A protein surface that mixes greasy side chains with lysines and carboxylates poses a double problem: a binder has to cover the hydrocarbon without stranding the charges beside it. The head-tail joining protein of Pseudemcibacter aquimaris presents such a surface, assembled from helix, strand and loop. The binder here is a 112-residue nanobody. All structures and binding effects described below are computed, and none has been measured.

Target sequence: MIPAFERAALKLFEKLAVDATYQPTVGDPIPCKAVLKIPDQIYDFRETQIHTGSQMAELLVSVVPNPKAGDGLTIGAVSYSIQGEPQKDQHGLIWKLDLVKA

Starting nanobody: EVQLVESGGGLVQAGGSLRLSCVASGITISDHFLAWYRQPPGNERDWVATIARDIKLYADSVKGRFTVSRDNAKNTLYLQMNSLEPEDTATYYCWDYDNNIWGQGTLVTVSS

The predicted pose of the binder on its target:
């Protein structure tokens, strides 16, 4: 049984996502959907952190089951590379990706 | 640091209204999936409402009575609760799905 939040999250993803293409290092490209996110900013009163060239995006685990660091993701006309290890959300439904322009 | 702080809870008569606020600091929430949950006394935390950009979703038990919204200029998430019933008695939490961060909660008690 899927909890009510999981159904809501999948419905939100369906409504918010844009067309994308996942490019594994080995294998054929996979058409997918991605939700683009504004990068988080962390403020400390004693220091300032600036994230340059980074982009966050989310993908469905059901469509792209094993994304890896270094794999590609094209969203619109922009190609990205996955930076670091992809993280699943706490429900295992959505991959959270840090991207850098390729 | 990133914090979510709820406020606006209290004691209200059945049929009354309350507006809960959740103020975010240390992060801009305008593009986040945000949700309200509630935990009735002695029960598990239940989903109430979600907002993402302009899309709003509600649990069946609150549809037509509760409205989720946000004010990006104030970096604040709101829950307008109308036609309150004793069954709405709970601690209400806001949740930032994107960062997996919960607020501390605000207690709502609805008396009959």
């Amino acid at each position: 049984m899927i909890p009510a939040f999981e159904r809501a999250a999948l419905k939100l993803f369906e409504k918010l996502a844009v067309d994308a293409t996942y490019q594994p290092t080995v294998g054929d490209p996979i058409p997918c959907k991605a939700v683009l996110k504004i990068p988080d900013q962390i403020y400390d009163f004693r220091e300032t952190q600036i994230h340059t060239g980074s982009q966050m995006a989310e993908l469905l685990v059901s469509v792209v089951p094993n994304p890896k660091a270094g794999d590609g993701l094209t969203i619109g006309a922009v190609s990205y590379s996955i930076q670091g290890e992809p993280q699943k959300d706490q429900h295992g439904l959505i991959w959270k990706l840090d991207l850098v322009k390729a | 640091e990133v914090q979510l702080v709820e406020s606006g809870g209290g004691l209200v008569q059945a049929g009354g209204s309350l507006r809960l606020s959740c103020v975010a600091s240390g992060i801009t929430i305008s593009d986040h999936f945000l949700a309200w949950y509630r935990q009735p006394p002695g029960n598990e935390r239940d989903w109430v409402a979600t907002i993402a950009r302009d899309i709003k979703l509600y649990a069946d038990s609150v549809k037509g009575r509760f409205t989720v919204s946000r004010d990006n200029a104030k970096n604040t998430l709101y829950l307008q609760m109308n036609s309150l019933e004793p069954e709405d008695t709970a601690t209400y939490y806001c949740w930032d799905y994107d960062n997996n961060i919960w607020g501390q909660g605000t207690l709502v008690t609805v008396s009959s």

Residues are numbered sequentially along each chain, not by an antibody scheme. Each mutant carries one swap and is compared with the current lead, initially the starting nanobody, which has no reliably modelled binding mode.

I55V, in CDR2, is predicted to improve binding. Valine keeps isoleucine's branching with one carbon fewer, and it rests against the target's helical L12 and K15, where a leucine and the hydrocarbon stem of a lysine suit a small nonpolar group. With no trustworthy earlier pose to compare, the advantage of the shorter chain is unexplained. This mutant becomes the current lead.

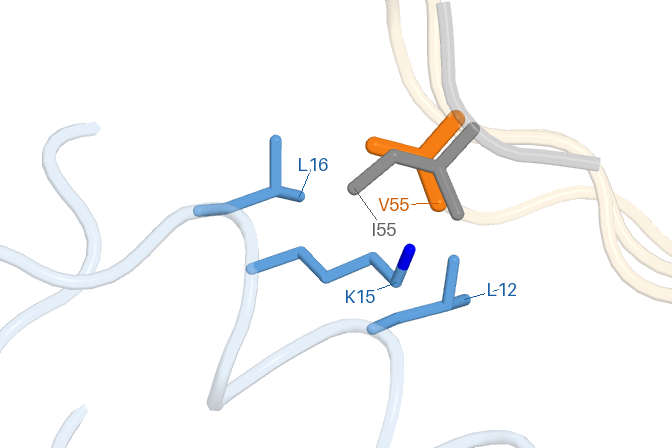
Close-up of I55V with target L12, K15 and L16, showing the old side chain in gray, the new one in orange and the target's residues in blue. Throughout, dashed lines are the polar contacts of just the one model drawn; the text follows the consensus of the predictions, so the two can differ.

R53L, also in CDR2, is predicted to destabilize the complex severely. The arginine lies against target L16 and hydrogen bonds to the backbone of target L36. Leucine could supply the nonpolar contact but not that bond, which may be why the mutant has no dependable pose.

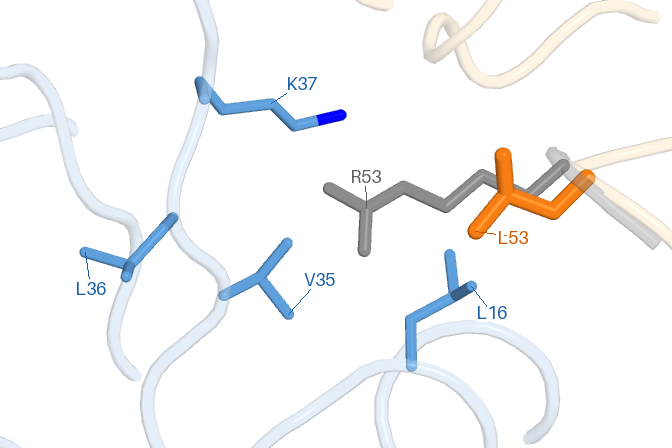
The R53L swap beside target L16, V35, L36 and K37.

With N100V, in CDR3, the modelled interface deteriorates sharply. The asparagine both touches and hydrogen bonds to Q90 in a target loop. Valine has no polar group to offer this glutamine, a plausible reason that the placement of the nanobody becomes uncertain.

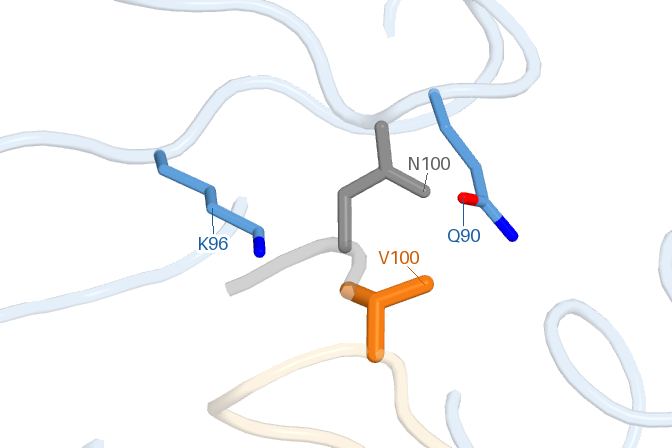
The N100V swap with target Q90 and K96.

I27P, in CDR1, is predicted to impair binding. The isoleucine leans on target D40, whereas the proline makes no consistent contact with the target. Its ring has less reach and restricts the backbone, so it may also reshape the loop.

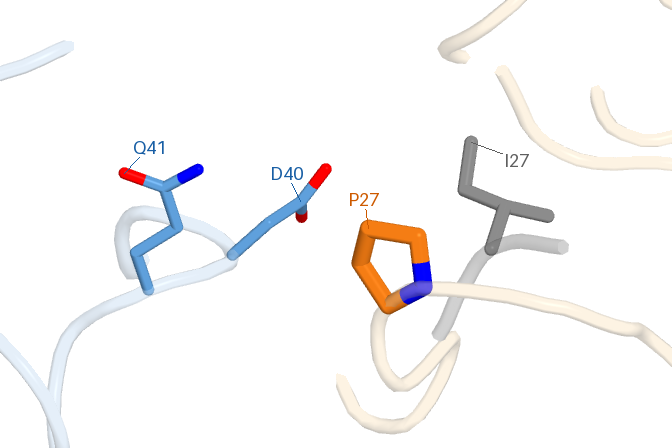
The I27P swap near target D40 and Q41.

For T50Y, in CDR2, the prediction is a less stable complex. The compact threonine sits against target L12, and with tyrosine no clear binding mode emerges. The large ring probably lacks room so close to the helix.

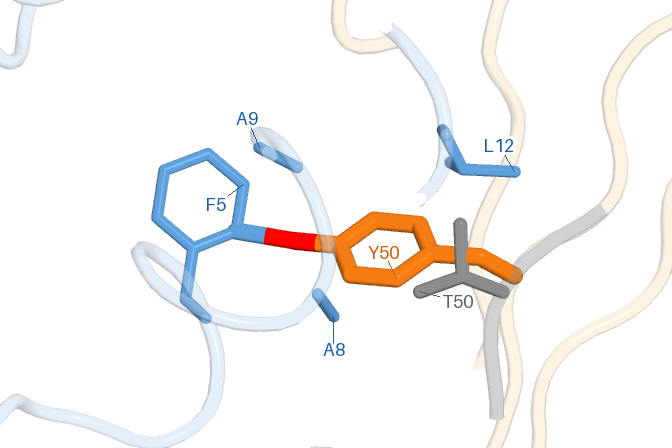
The T50Y swap with target F5, A8, A9 and L12.

D98S, in CDR3, is predicted to impair binding badly. The aspartate forms a salt bridge with target K37 and a backbone hydrogen bond to target K96, although it lies near the like-charged target E58. Serine leaves the pose unresolved, suggesting that the salt bridge is worth more than relief from that repulsion.

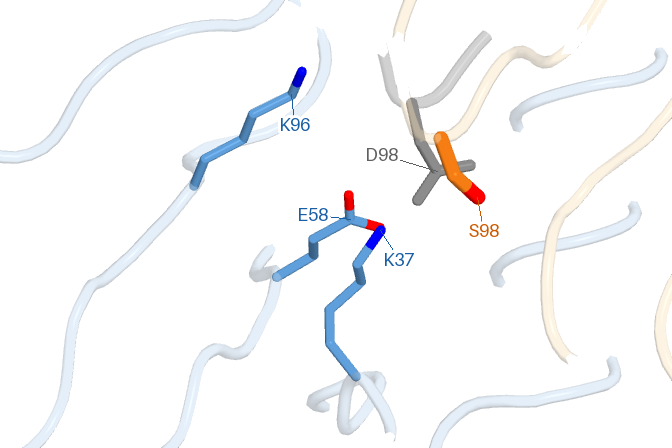
The D98S swap among target K37, E58 and K96.

Y97G, next door in CDR3, makes the modelled interface deteriorate greatly. The tyrosine contacts target F5, D89 and I94 and hydrogen bonds to D89. Glycine removes the side chain and frees the backbone, and either effect could account for the loss of a credible pose.

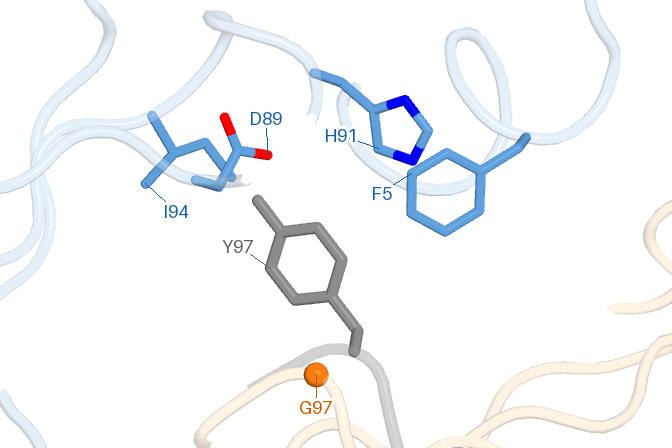
The Y97G swap with target F5, D89, H91 and I94.

W95D, in CDR3, leaves predicted binding essentially unchanged. Tryptophan lies against target F5, Q90 and H91, while aspartate hydrogen bonds to Q90 and H91 instead. Elsewhere, binder F33 gains contact with target V35 and I94, and binder Y37 with H91, but the hydrogen bonds from binder H32 to target D40 and binder Y97 to target D89 disappear. Gains and losses apparently cancel, and the lead keeps its tryptophan.

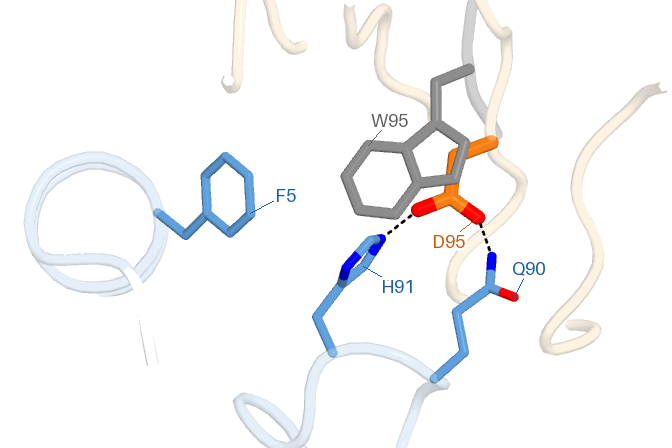
The W95D swap beside target F5, Q90 and H91.

N100L is predicted to destabilize the complex, and the mutant cannot be placed with confidence. Leucine is closer to asparagine in shape than valine is, but its side chain is equally unable to hydrogen bond to target Q90. Both results suggest that this position needs polarity.

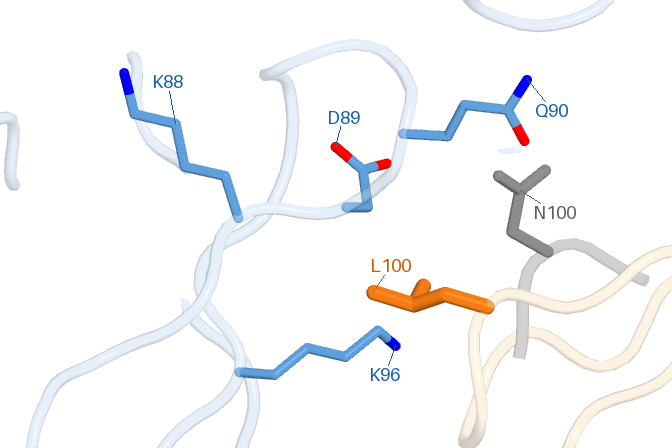
The N100L swap with target K88, D89, Q90 and K96.

N100E is predicted to stabilize the complex. Where asparagine engaged only target Q90, glutamate touches D89 and Q90, makes hydrogen bonds to Q90 involving the backbone of each partner, and forms a salt bridge with target K96. That pairing seems to outweigh the nearby negative charge of D89.

The pose also shifts, so the benefit may not be purely local. Binder F33 gains contact with target V35 and K37, and binder W102 with target F5, while binder D31 lets go of target K37 and I38. The current lead now carries I55V and N100E.

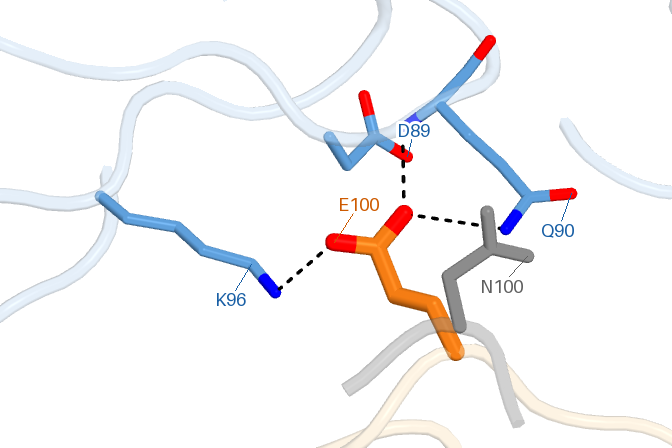
The N100E swap among target D89, Q90 and K96.

With Y97T, the modelled interface is about as good as before. In the shifted pose, the tyrosine contacts target L12 and E58 and hydrogen bonds to E58, whereas threonine merely grazes target K96. Binder W47 picks up target A4, binder D98 comes near the like charge of E58, and binder E100 loses its backbone hydrogen bond to Q90. The ring appears dispensable in this pose, but the swap is not kept.

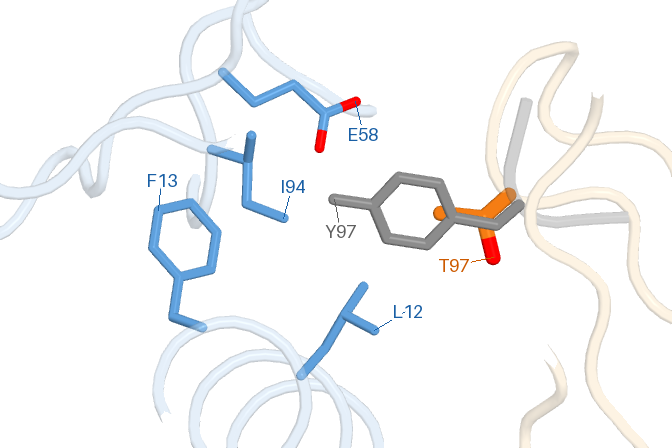
The Y97T swap with target L12, F13, E58 and I94.

L57N, in CDR2, is predicted to impair binding heavily. The leucine nestles against K11, L12 and K15 of the target helix. Asparagine is similar in size but polar, and the mutant has no settled pose. Despite its lysines, this patch seems to call for hydrocarbon.

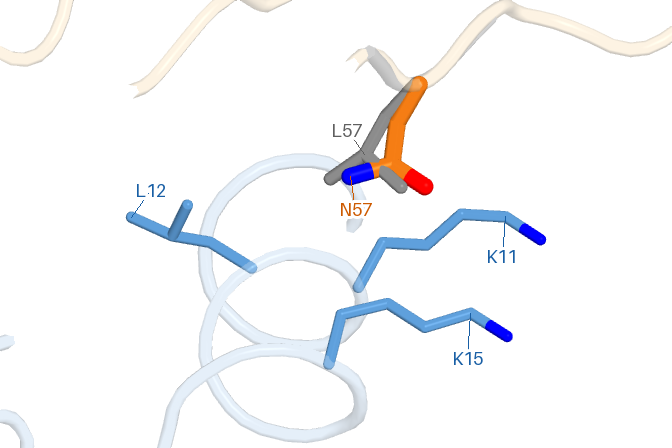
The L57N variant laid onto the earlier design's pose, with target K11, L12 and K15.

Y97I has no appreciable effect on predicted stability. Like threonine, isoleucine gives up the contacts with target L12 and E58 and only brushes K96, and binder D98 again ends up near E58. Polar or not, a branched side chain appears to be tolerated here, and the lead stays as it is.

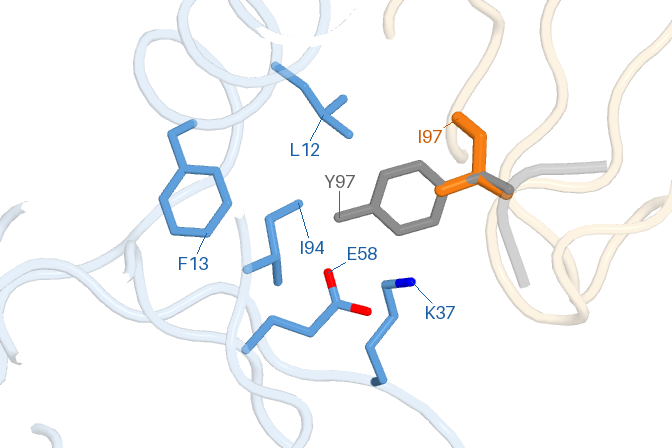
The Y97I swap with target L12, F13, K37, E58 and I94.

D98Q is predicted to destabilize the complex drastically. Glutamine can hydrogen bond but cannot replace the aspartate's salt bridge to target K37, and no reliable pose remains. Together with the serine result, this points to the negative charge as the likely requirement.

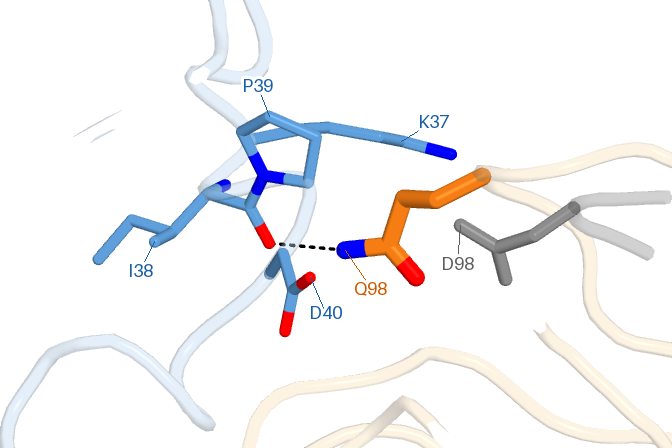
The D98Q swap near target K37, I38, P39 and D40.

Under Y97R, the modelled interface deteriorates steeply and the binding mode becomes unclear. Arginine might seem a natural partner for target E58, to which the tyrosine hydrogen bonds. However, target K37 and K96 are also in this neighborhood, and a long cationic chain may be repelled or may compete for the binder's own carboxylates.

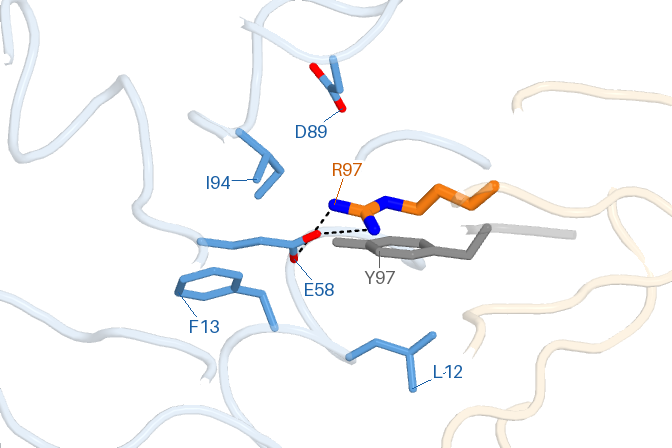
The Y97R swap with target L12, F13, E58, D89 and I94.

Y97H is predicted to improve binding. Histidine gives up tyrosine's contact with target L12, but still touches and hydrogen bonds to E58, and it adds a backbone hydrogen bond to target K96. Binder W47 gains target A4, binder L57 loses L12, and binder E100 no longer sits close to the like-charged D89. A smaller, mostly neutral ring may satisfy E58 while letting the loop settle against the target strand. The swap is kept.

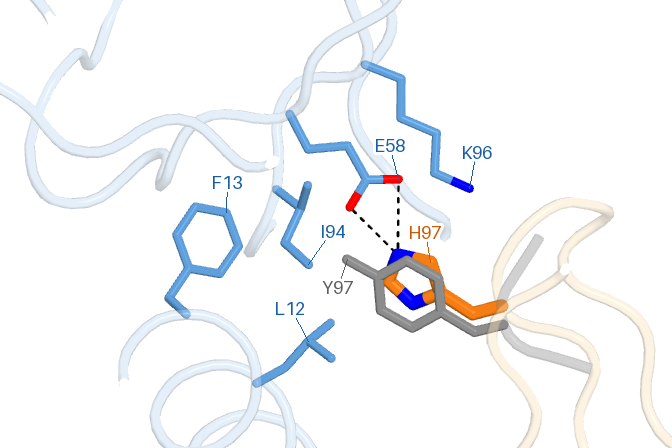
The Y97H swap with target L12, F13, E58, I94 and K96.

The best design overall combines I55V, N100E and Y97H. It is predicted to bind far better than the starting nanobody, although its modelled interface is only moderately certain.

Final nanobody: EVQLVESGGGLVQAGGSLRLSCVASGITISDHFLAWYRQPPGNERDWVATIARDVKLYADSVKGRFTVSRDNAKNTLYLQMNSLEPEDTATYYCWDHDNEIWGQGTLVTVSS

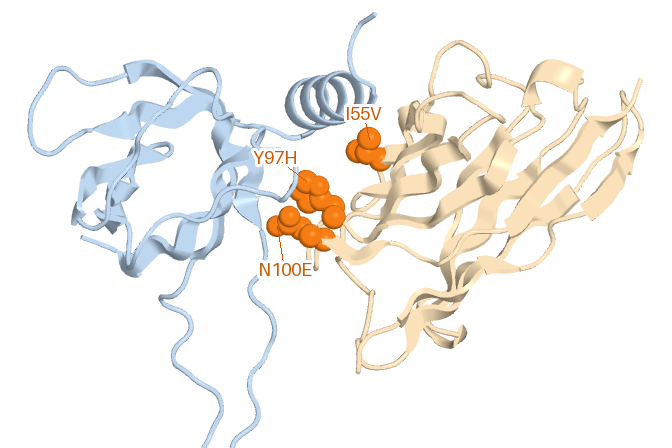
The whole final complex, with the target in pale blue, the binder in pale orange and the side chains that differ from the start as orange spheres.

Along the target helix, the predictions favor modest-sized side chains: nonpolar V55 and L57 against target K15 and K11, and threonine over tyrosine at binder position 50. Binder R53 reaches the backbone of target L36. The model also has binder F33 covering target L12, L16, V35 and K37, binder Y37 and W102 on target F5, binder W47 on the helix, and binder D46 paired with target R7, although none of these binder positions is varied.

Across the strands and loop, the predictions favor a precisely polar CDR3, with binder D98 paired to target K37, binder E100 to target K96 and Q90, and binder H97 hydrogen bonded to target E58. Position 95 accepts either tryptophan or aspartate. The changes to avoid, by these predictions, are neutral residues at 98, aliphatic ones at 100, glycine or arginine at 97, asparagine at 57, leucine at 53, a bulky ring at 50 and proline at 27.